Researcher: The target is an SCP2 domain-containing protein from unclassified Nitrospirota, possibly a single domain of it: MTVIELGIGTEENGLANIFFELIRQNIERIPEKINDLQRLNATVGFFANDIDVSALLRFQNGQLIIDGKISEEPEIKIIADSETILNLSRIRIIAGLPYYFDETGRDIINRLFAGRLKIKGLFAHPIKLTRLTRIMSVM

The starting nanobody, numbered sequentially along its chain: QVQLVESGGGLVQAGDSLRLSCAASGRPDSNYRMGWFRQAPGKERERVASINPIYGSTDYADSVKGRFTISRDNAKRTLYLQMNTLKPEDTAVYYCAASPLNGVHYWGQGTQVTVSS

Modeller: Nothing here is measured; every structure and every effect on binding is a computed prediction.

Researcher: Claim: the S50R variant and the starting nanobody are predicted to bind about equally. True or false?

Modeller: False; the variant is predicted to bind worse. S50, in the binder's CDR2, hydrogen-bonds to target E21. Arginine could in principle pair with that glutamate, but the variant has no reliable placement on the target. Perhaps the long side chain crowds a spot suited to serine. The start remains the parent sequence, the best design so far.

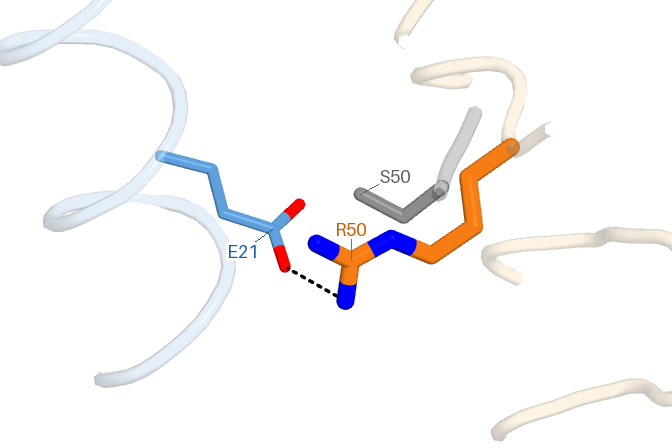
S50R beside target E21, with the old side chain gray, the new one orange and target residues blue. Here and below, any dashes link polar atoms that lie close in one sampled model; the description keeps to bonds found in a majority of the models.

Researcher: Sort V104I with H105M into one of three predicted bins: stronger binder, weaker binder, or no change.

Modeller: No change to speak of. In CDR3, isoleucine rests against target E12 just as valine does. H105 only grazes target E11, and methionine finds no lasting partner. Elsewhere, binder I54 gains target I18, while Y55 and L101 lose packing on target R90 and G14. The added hydrophobic bulk seems to offer little beside these glutamates, and neither swap is kept.

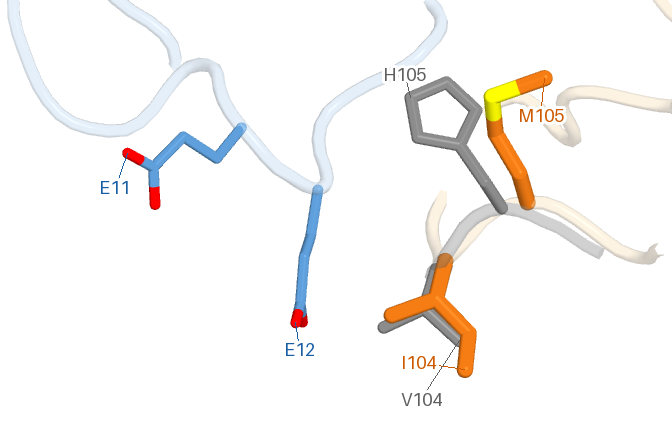
V104I and H105M near target E11 and E12.

Researcher: Quick check on R33K with G103T: predicted gain, loss, or wash?

Modeller: Loss. R33, in CDR1, lies against target I18 and E21 and forms a salt bridge with the latter, while G103 in CDR3 brushes target E12. With both swapped, the docking is uncertain. Lysine keeps the charge but lacks arginine's broad, flat tip, and threonine restricts a flexible backbone. Either could be responsible, and both are dropped.

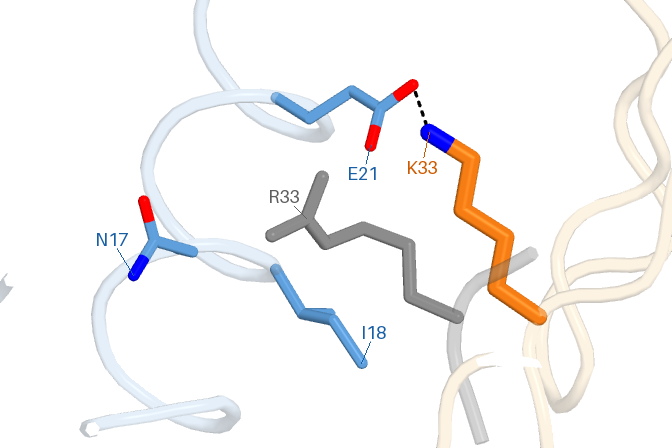
R33K with target N17, I18 and E21.

Researcher: What's the predicted binding verdict on N31I?

Modeller: Favorable: stronger binding. This CDR1 asparagine hydrogen-bonds to target S82, whereas isoleucine holds no consistent contact. Its neighbour Y32, however, now packs against target G14, N17 and I18. Binder S50 and P53 lose their contacts with target E21 and I18, and framework R47 no longer sits near the like-charged target R24. The benefit looks indirect, perhaps from a resettled loop. N31I enters the parent sequence.

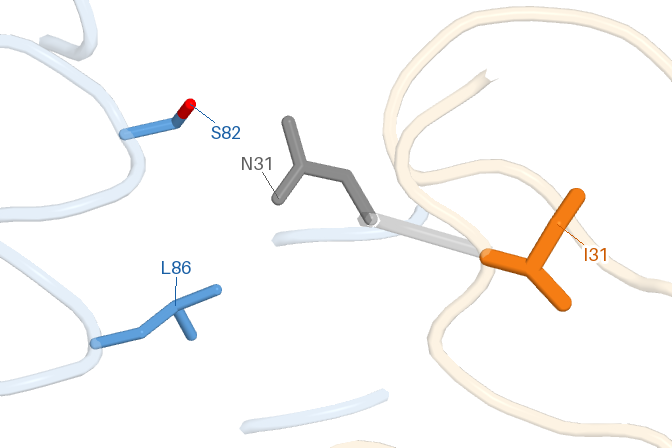
N31I near target S82 and L86.

Researcher: Tell me plainly whether N52I, I54L and Y55L together are predicted to help or harm binding.

Modeller: They help. In CDR2, N52 barely reaches target I18, but isoleucine packs against it. Position 54 trades a backbone hydrogen bond to target R90 for packing on I18 too. Y55 spans target I18, L22, S89, R90 and V138 and hydrogen-bonds to the L86 backbone; the smaller leucine settles on E21 and L22.

The binder also loses R33's salt bridge and the hydrogen bonds from S57 to target Q25 and from N102 to the target I51 backbone. Covering the helix's hydrophobic face plausibly outweighs that, though no single swap can take the credit. All three are carried forward.

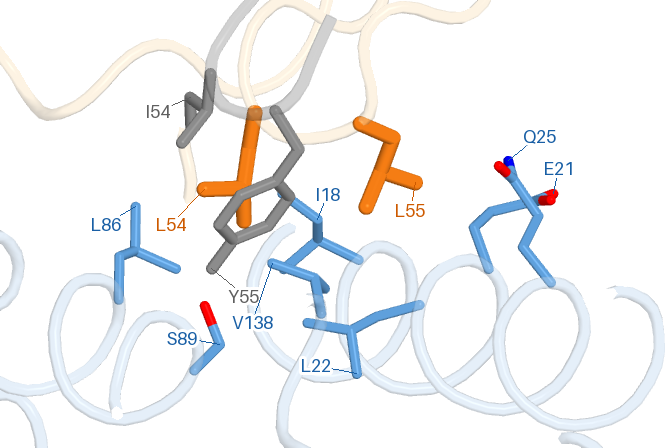
Y55L and I54L among target I18, E21, L22, Q25, L86, S89 and V138.

Researcher: Is it true that L101S leaves predicted binding about the same?

Modeller: No; it is predicted to bind far worse. L101, in CDR3, makes backbone-to-backbone hydrogen bonds with target G14 and L15, and packs against both of them, I51 and L86. The serine variant has no dependable binding mode. Its backbone could form the same bonds, so the likely problem is a small polar side chain in hydrophobic surroundings. Leucine stays.

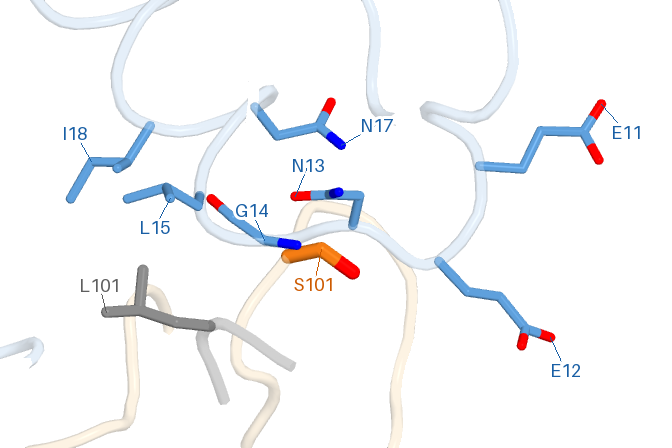
L101S laid onto the earlier design's pose, with target E11 to L15, N17 and I18.

Researcher: Where does L101N with G103Q fall in the predictions: stronger, weaker, or unchanged?

Modeller: Much weaker, with no convincing placement. Asparagine is near leucine's size but brings a polar amide to the site by target L15, I51 and L86. G103 in this parent makes a backbone hydrogen bond with target E12, which may depend on glycine's flexibility. The two effects can't be separated, and the parent sequence stands.

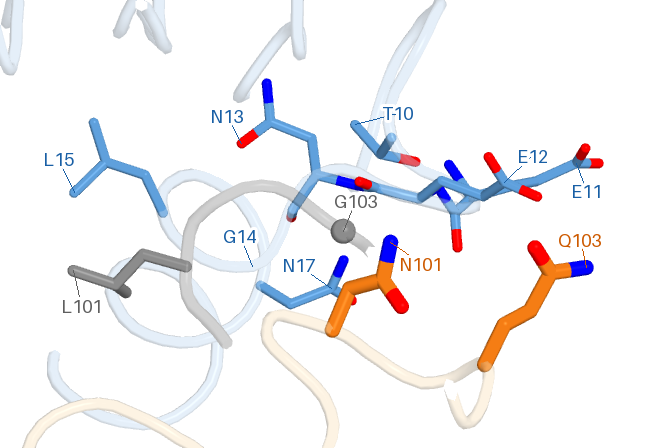
L101N and G103Q laid onto the earlier design's pose, with target T10 to L15 and N17.

Researcher: R33K with L101G: an expected gain, loss, or wash?

Modeller: A large loss, and the complex can't be modelled with confidence. R33 only skims target E21 in this parent, whereas glycine removes the whole side chain that packs on target L15, I51 and L86. That makes position 101 the likelier cause, although lysine may contribute. Neither is kept.

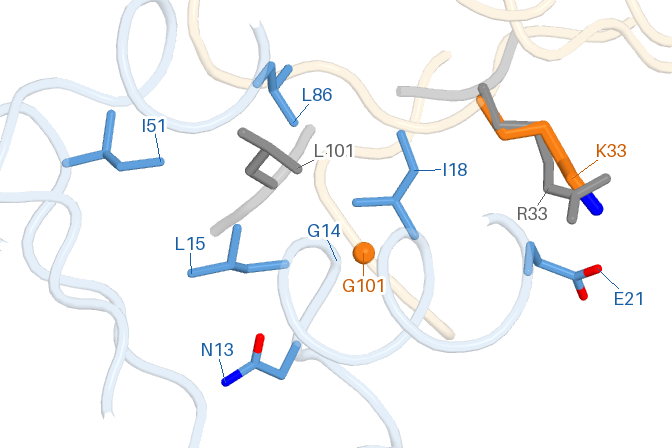
L101G and R33K laid onto the earlier design's pose, with target N13, G14, L15, I18, E21, I51 and L86.

Researcher: What's the computed verdict on I52L with L101P?

Modeller: Strongly unfavorable: much weaker binding, without a trustworthy pose. I52 packs on target I18, and leucine moves its branch point. Proline at 101 removes the backbone NH and constrains the loop where it meets target G14 and L15, plausibly the bigger disturbance. The parent sequence is unchanged.

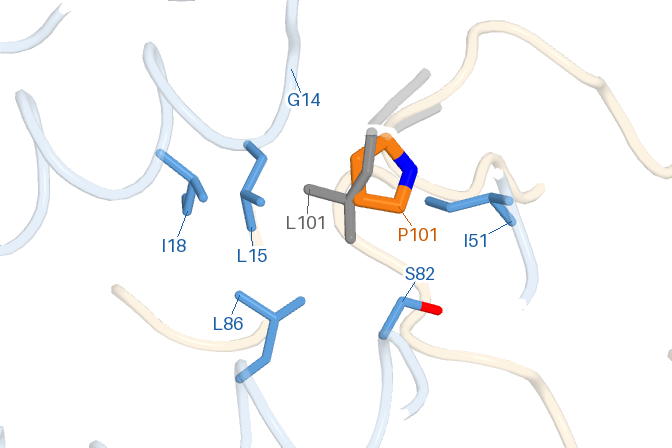
L101P with target G14, L15, I18, I51, S82 and L86.

Researcher: Does L101V help or harm modelled binding?

Modeller: It harms it greatly. Valine keeps the backbone bonds to target G14 and L15 and still packs on L15 and I51, but no longer on G14 or L86. Binder Y32 loses target N17, L54 shifts from target I18 to R90, and S57 regains target Q25. Being hydrophobic is apparently not enough; leucine's reach and shape seem to matter, so it stays.

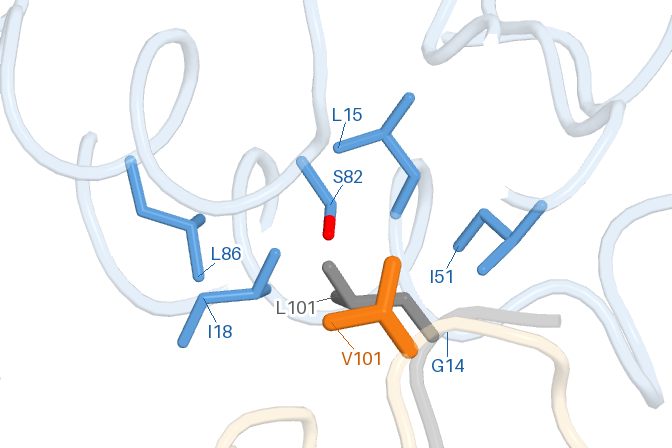
L101V with target G14, L15, I18, I51, S82 and L86.

Researcher: True or false: L101W with G103Y is predicted to bind about as well as the parent sequence.

Modeller: False; it is expected to bind far worse, and its position on the target is unresolved. Both residues being replaced hold CDR3 close against the target's backbone, at G14 and L15 and at E12. Two large rings may simply not fit there. Both are discarded.

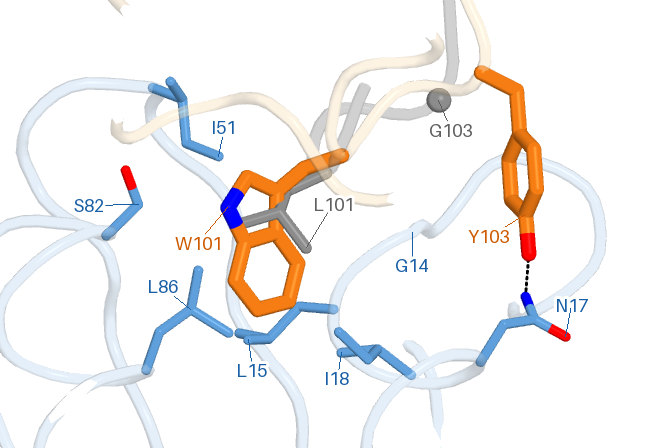
L101W and G103Y with target G14, L15, N17, I18, I51, S82 and L86.

Researcher: Sort R33Y with L101F: predicted stronger, weaker, or no change?

Modeller: Far weaker. Tyrosine loses R33's light touch on target E21. Phenylalanine packs on target L15, I51, S82 and L86, but keeps only the backbone bond to G14, and the pose shifts. Binder Y32, L54 and L55 lose target N17, I18 and E21 respectively; L54 and L55 move onto L86 and R90, and binder R47 approaches the like-charged target R24. The ring may fit only by displacing the binder, though R33Y could share the blame. Neither goes forward.

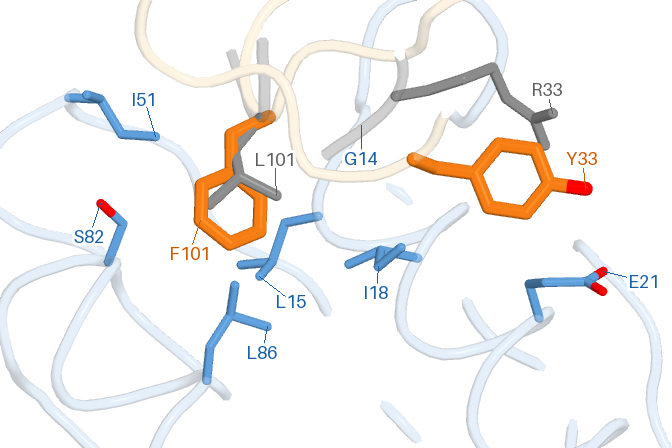
L101F and R33Y with target G14, L15, I18, E21, I51, S82 and L86.

Researcher: Quick check on Y32N, R33N and N102I: predicted gain, loss, or wash?

Modeller: A heavy loss, with no credible docking. Y32 covers target G14, N17 and I18, R33 grazes E21, and N102 rests on target I51. The asparagines remove a ring and a charge from CDR1, while isoleucine removes an amide from CDR3. Losing the ring is a reasonable suspect, but nothing isolates it. The parent sequence holds.

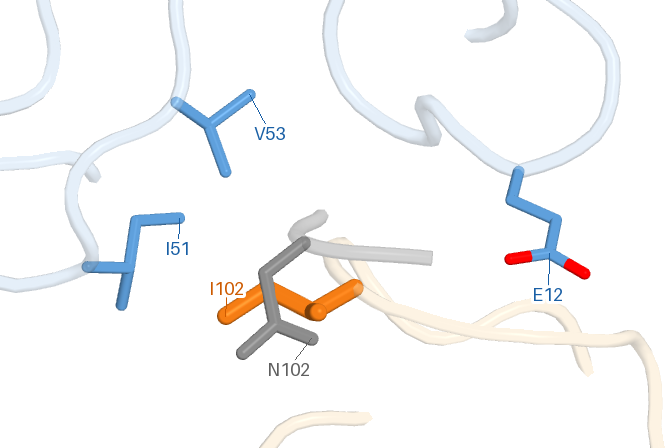
N102I near target E12, I51 and V53.

Researcher: And the predicted verdict on S57T with H105K?

Modeller: Favorable: stronger binding. In CDR2, S57 scarcely meets target Q25, while threonine hydrogen-bonds to it, perhaps because its methyl group steadies the hydroxyl. Neither residue at 105 has a persistent contact. Binder R33 recovers its salt bridge with target E21, and N102 bonds to the target I51 backbone and packs on V53, though L101 loses target L86. Credit belongs to the pair, and both join the parent sequence.

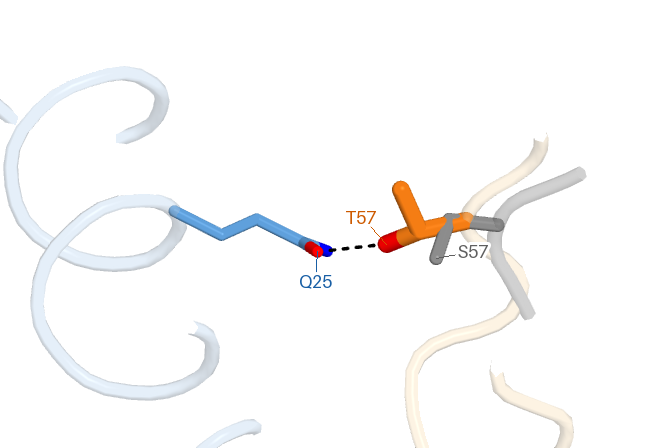
S57T beside target Q25.

Researcher: Plainly, are S30I and V104A expected to help or harm binding?

Modeller: They help. In CDR1, position 30 goes from brushing target I51 to brushing S82 and L86. Alanine at 104 packs on target E12 as valine does, and binder N102 gains a hydrogen bond to the target D52 backbone. A smaller neighbour might let CDR3 settle, but these modest changes don't clearly explain the gain. Both swaps are retained.

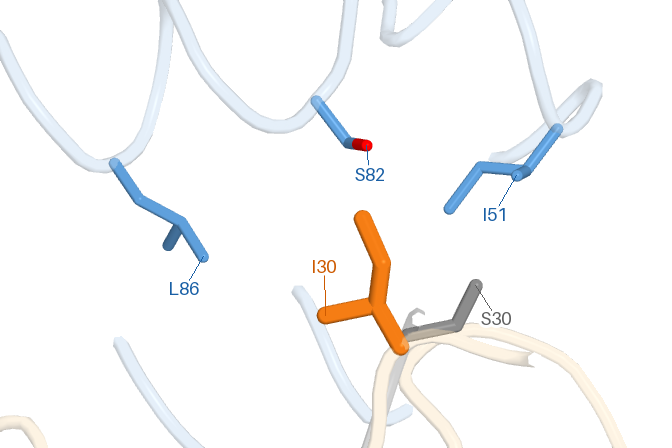
S30I near target I51, S82 and L86.

Researcher: Claim: P100Q with G103R makes little difference to predicted binding. True or false?

Modeller: False; the variant is predicted to bind far worse. In CDR3, glutamine loses P100's slight contact with target G14. Arginine packs along target E12, N13 and G14 and bonds to the E11 backbone, but G103's backbone bond to E12 is gone. So are R33's salt bridge and N102's bonds to target I51 and D52. Added packing by binder I52 and L101 doesn't compensate, which suggests that the loop's shape matters more than extra contact. Both are dropped.

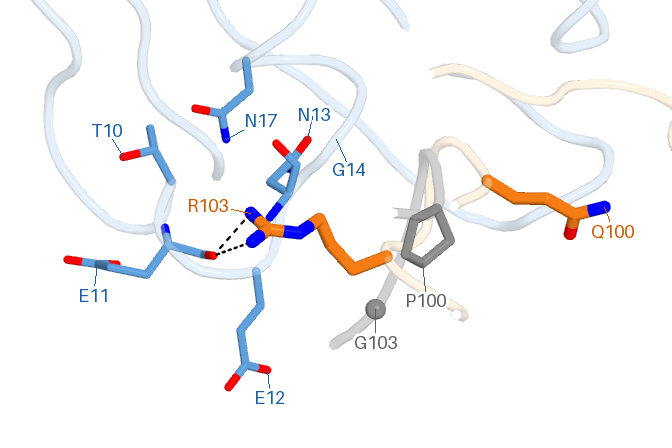
G103R and P100Q with target T10 to G14 and N17.

Researcher: Which predicted bin takes L101H with A104K: stronger, weaker, or no change?

Modeller: Weaker, by a wide margin, and no pose is well supported. Histidine puts a polar ring where leucine packs on target I51 and bonds to G14 and L15. Lysine could complement target E12, but is much bulkier than alanine. The result fits the other swaps at 101, without clearing lysine. The parent sequence stays.

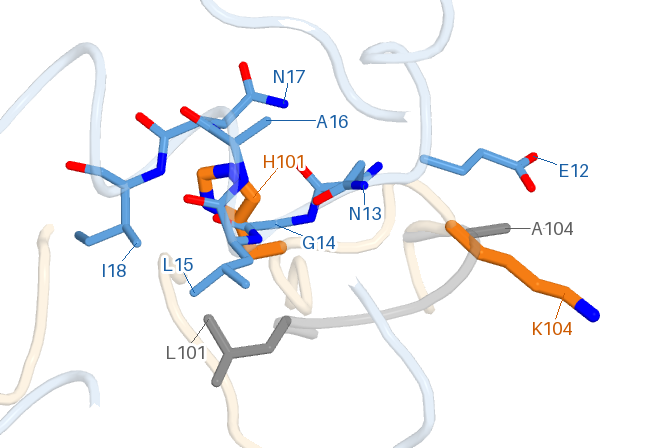
L101H and A104K laid onto the earlier design's pose, with target E12 to I18.

Researcher: Which design comes out best overall?

Modeller: The one carrying S30I, N31I, N52I, I54L, Y55L, S57T, V104A and H105K. It is predicted to bind far better than the start, with a confidently modelled interface: QVQLVESGGGLVQAGDSLRLSCAASGRPDIIYRMGWFRQAPGKERERVASIIPLLGTTDYADSVKGRFTISRDNAKRTLYLQMNTLKPEDTAVYYCAASPLNGAKYWGQGTQVTVSS

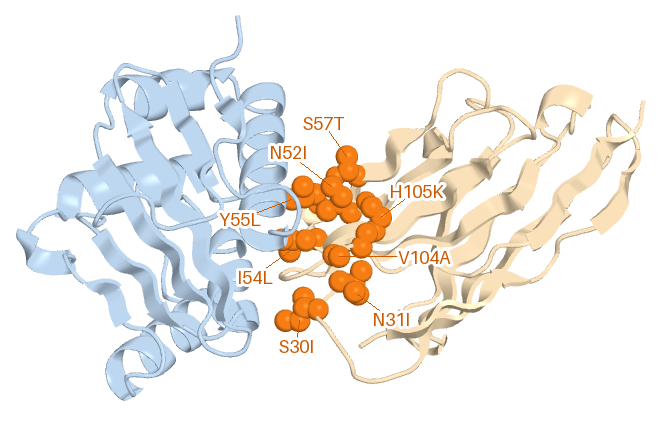
The final complex, with the target pale blue, the binder pale orange and side chains that differ from the start as orange spheres.

Researcher: What does this target want from a binder?

Modeller: The predictions favor a CDR3 that meets the target's backbone: L101 bonding to G14 and L15 while packing on I51, N102's amide bonding to I51 and D52, and G103 bonding to E12, with a small A104 alongside. They also favor covering the target helix around I18, E21 and L22 with Y32's ring and the aliphatic I52, L54 and L55, while R33 pairs with target E21.

Above all, they argue against replacing L101: serine and valine each lose heavily alone, as does every combination that changes it. Arginine at 50 is also disfavored. Side chains at 103 and replacements for R33 look risky too, though those appear only alongside other swaps.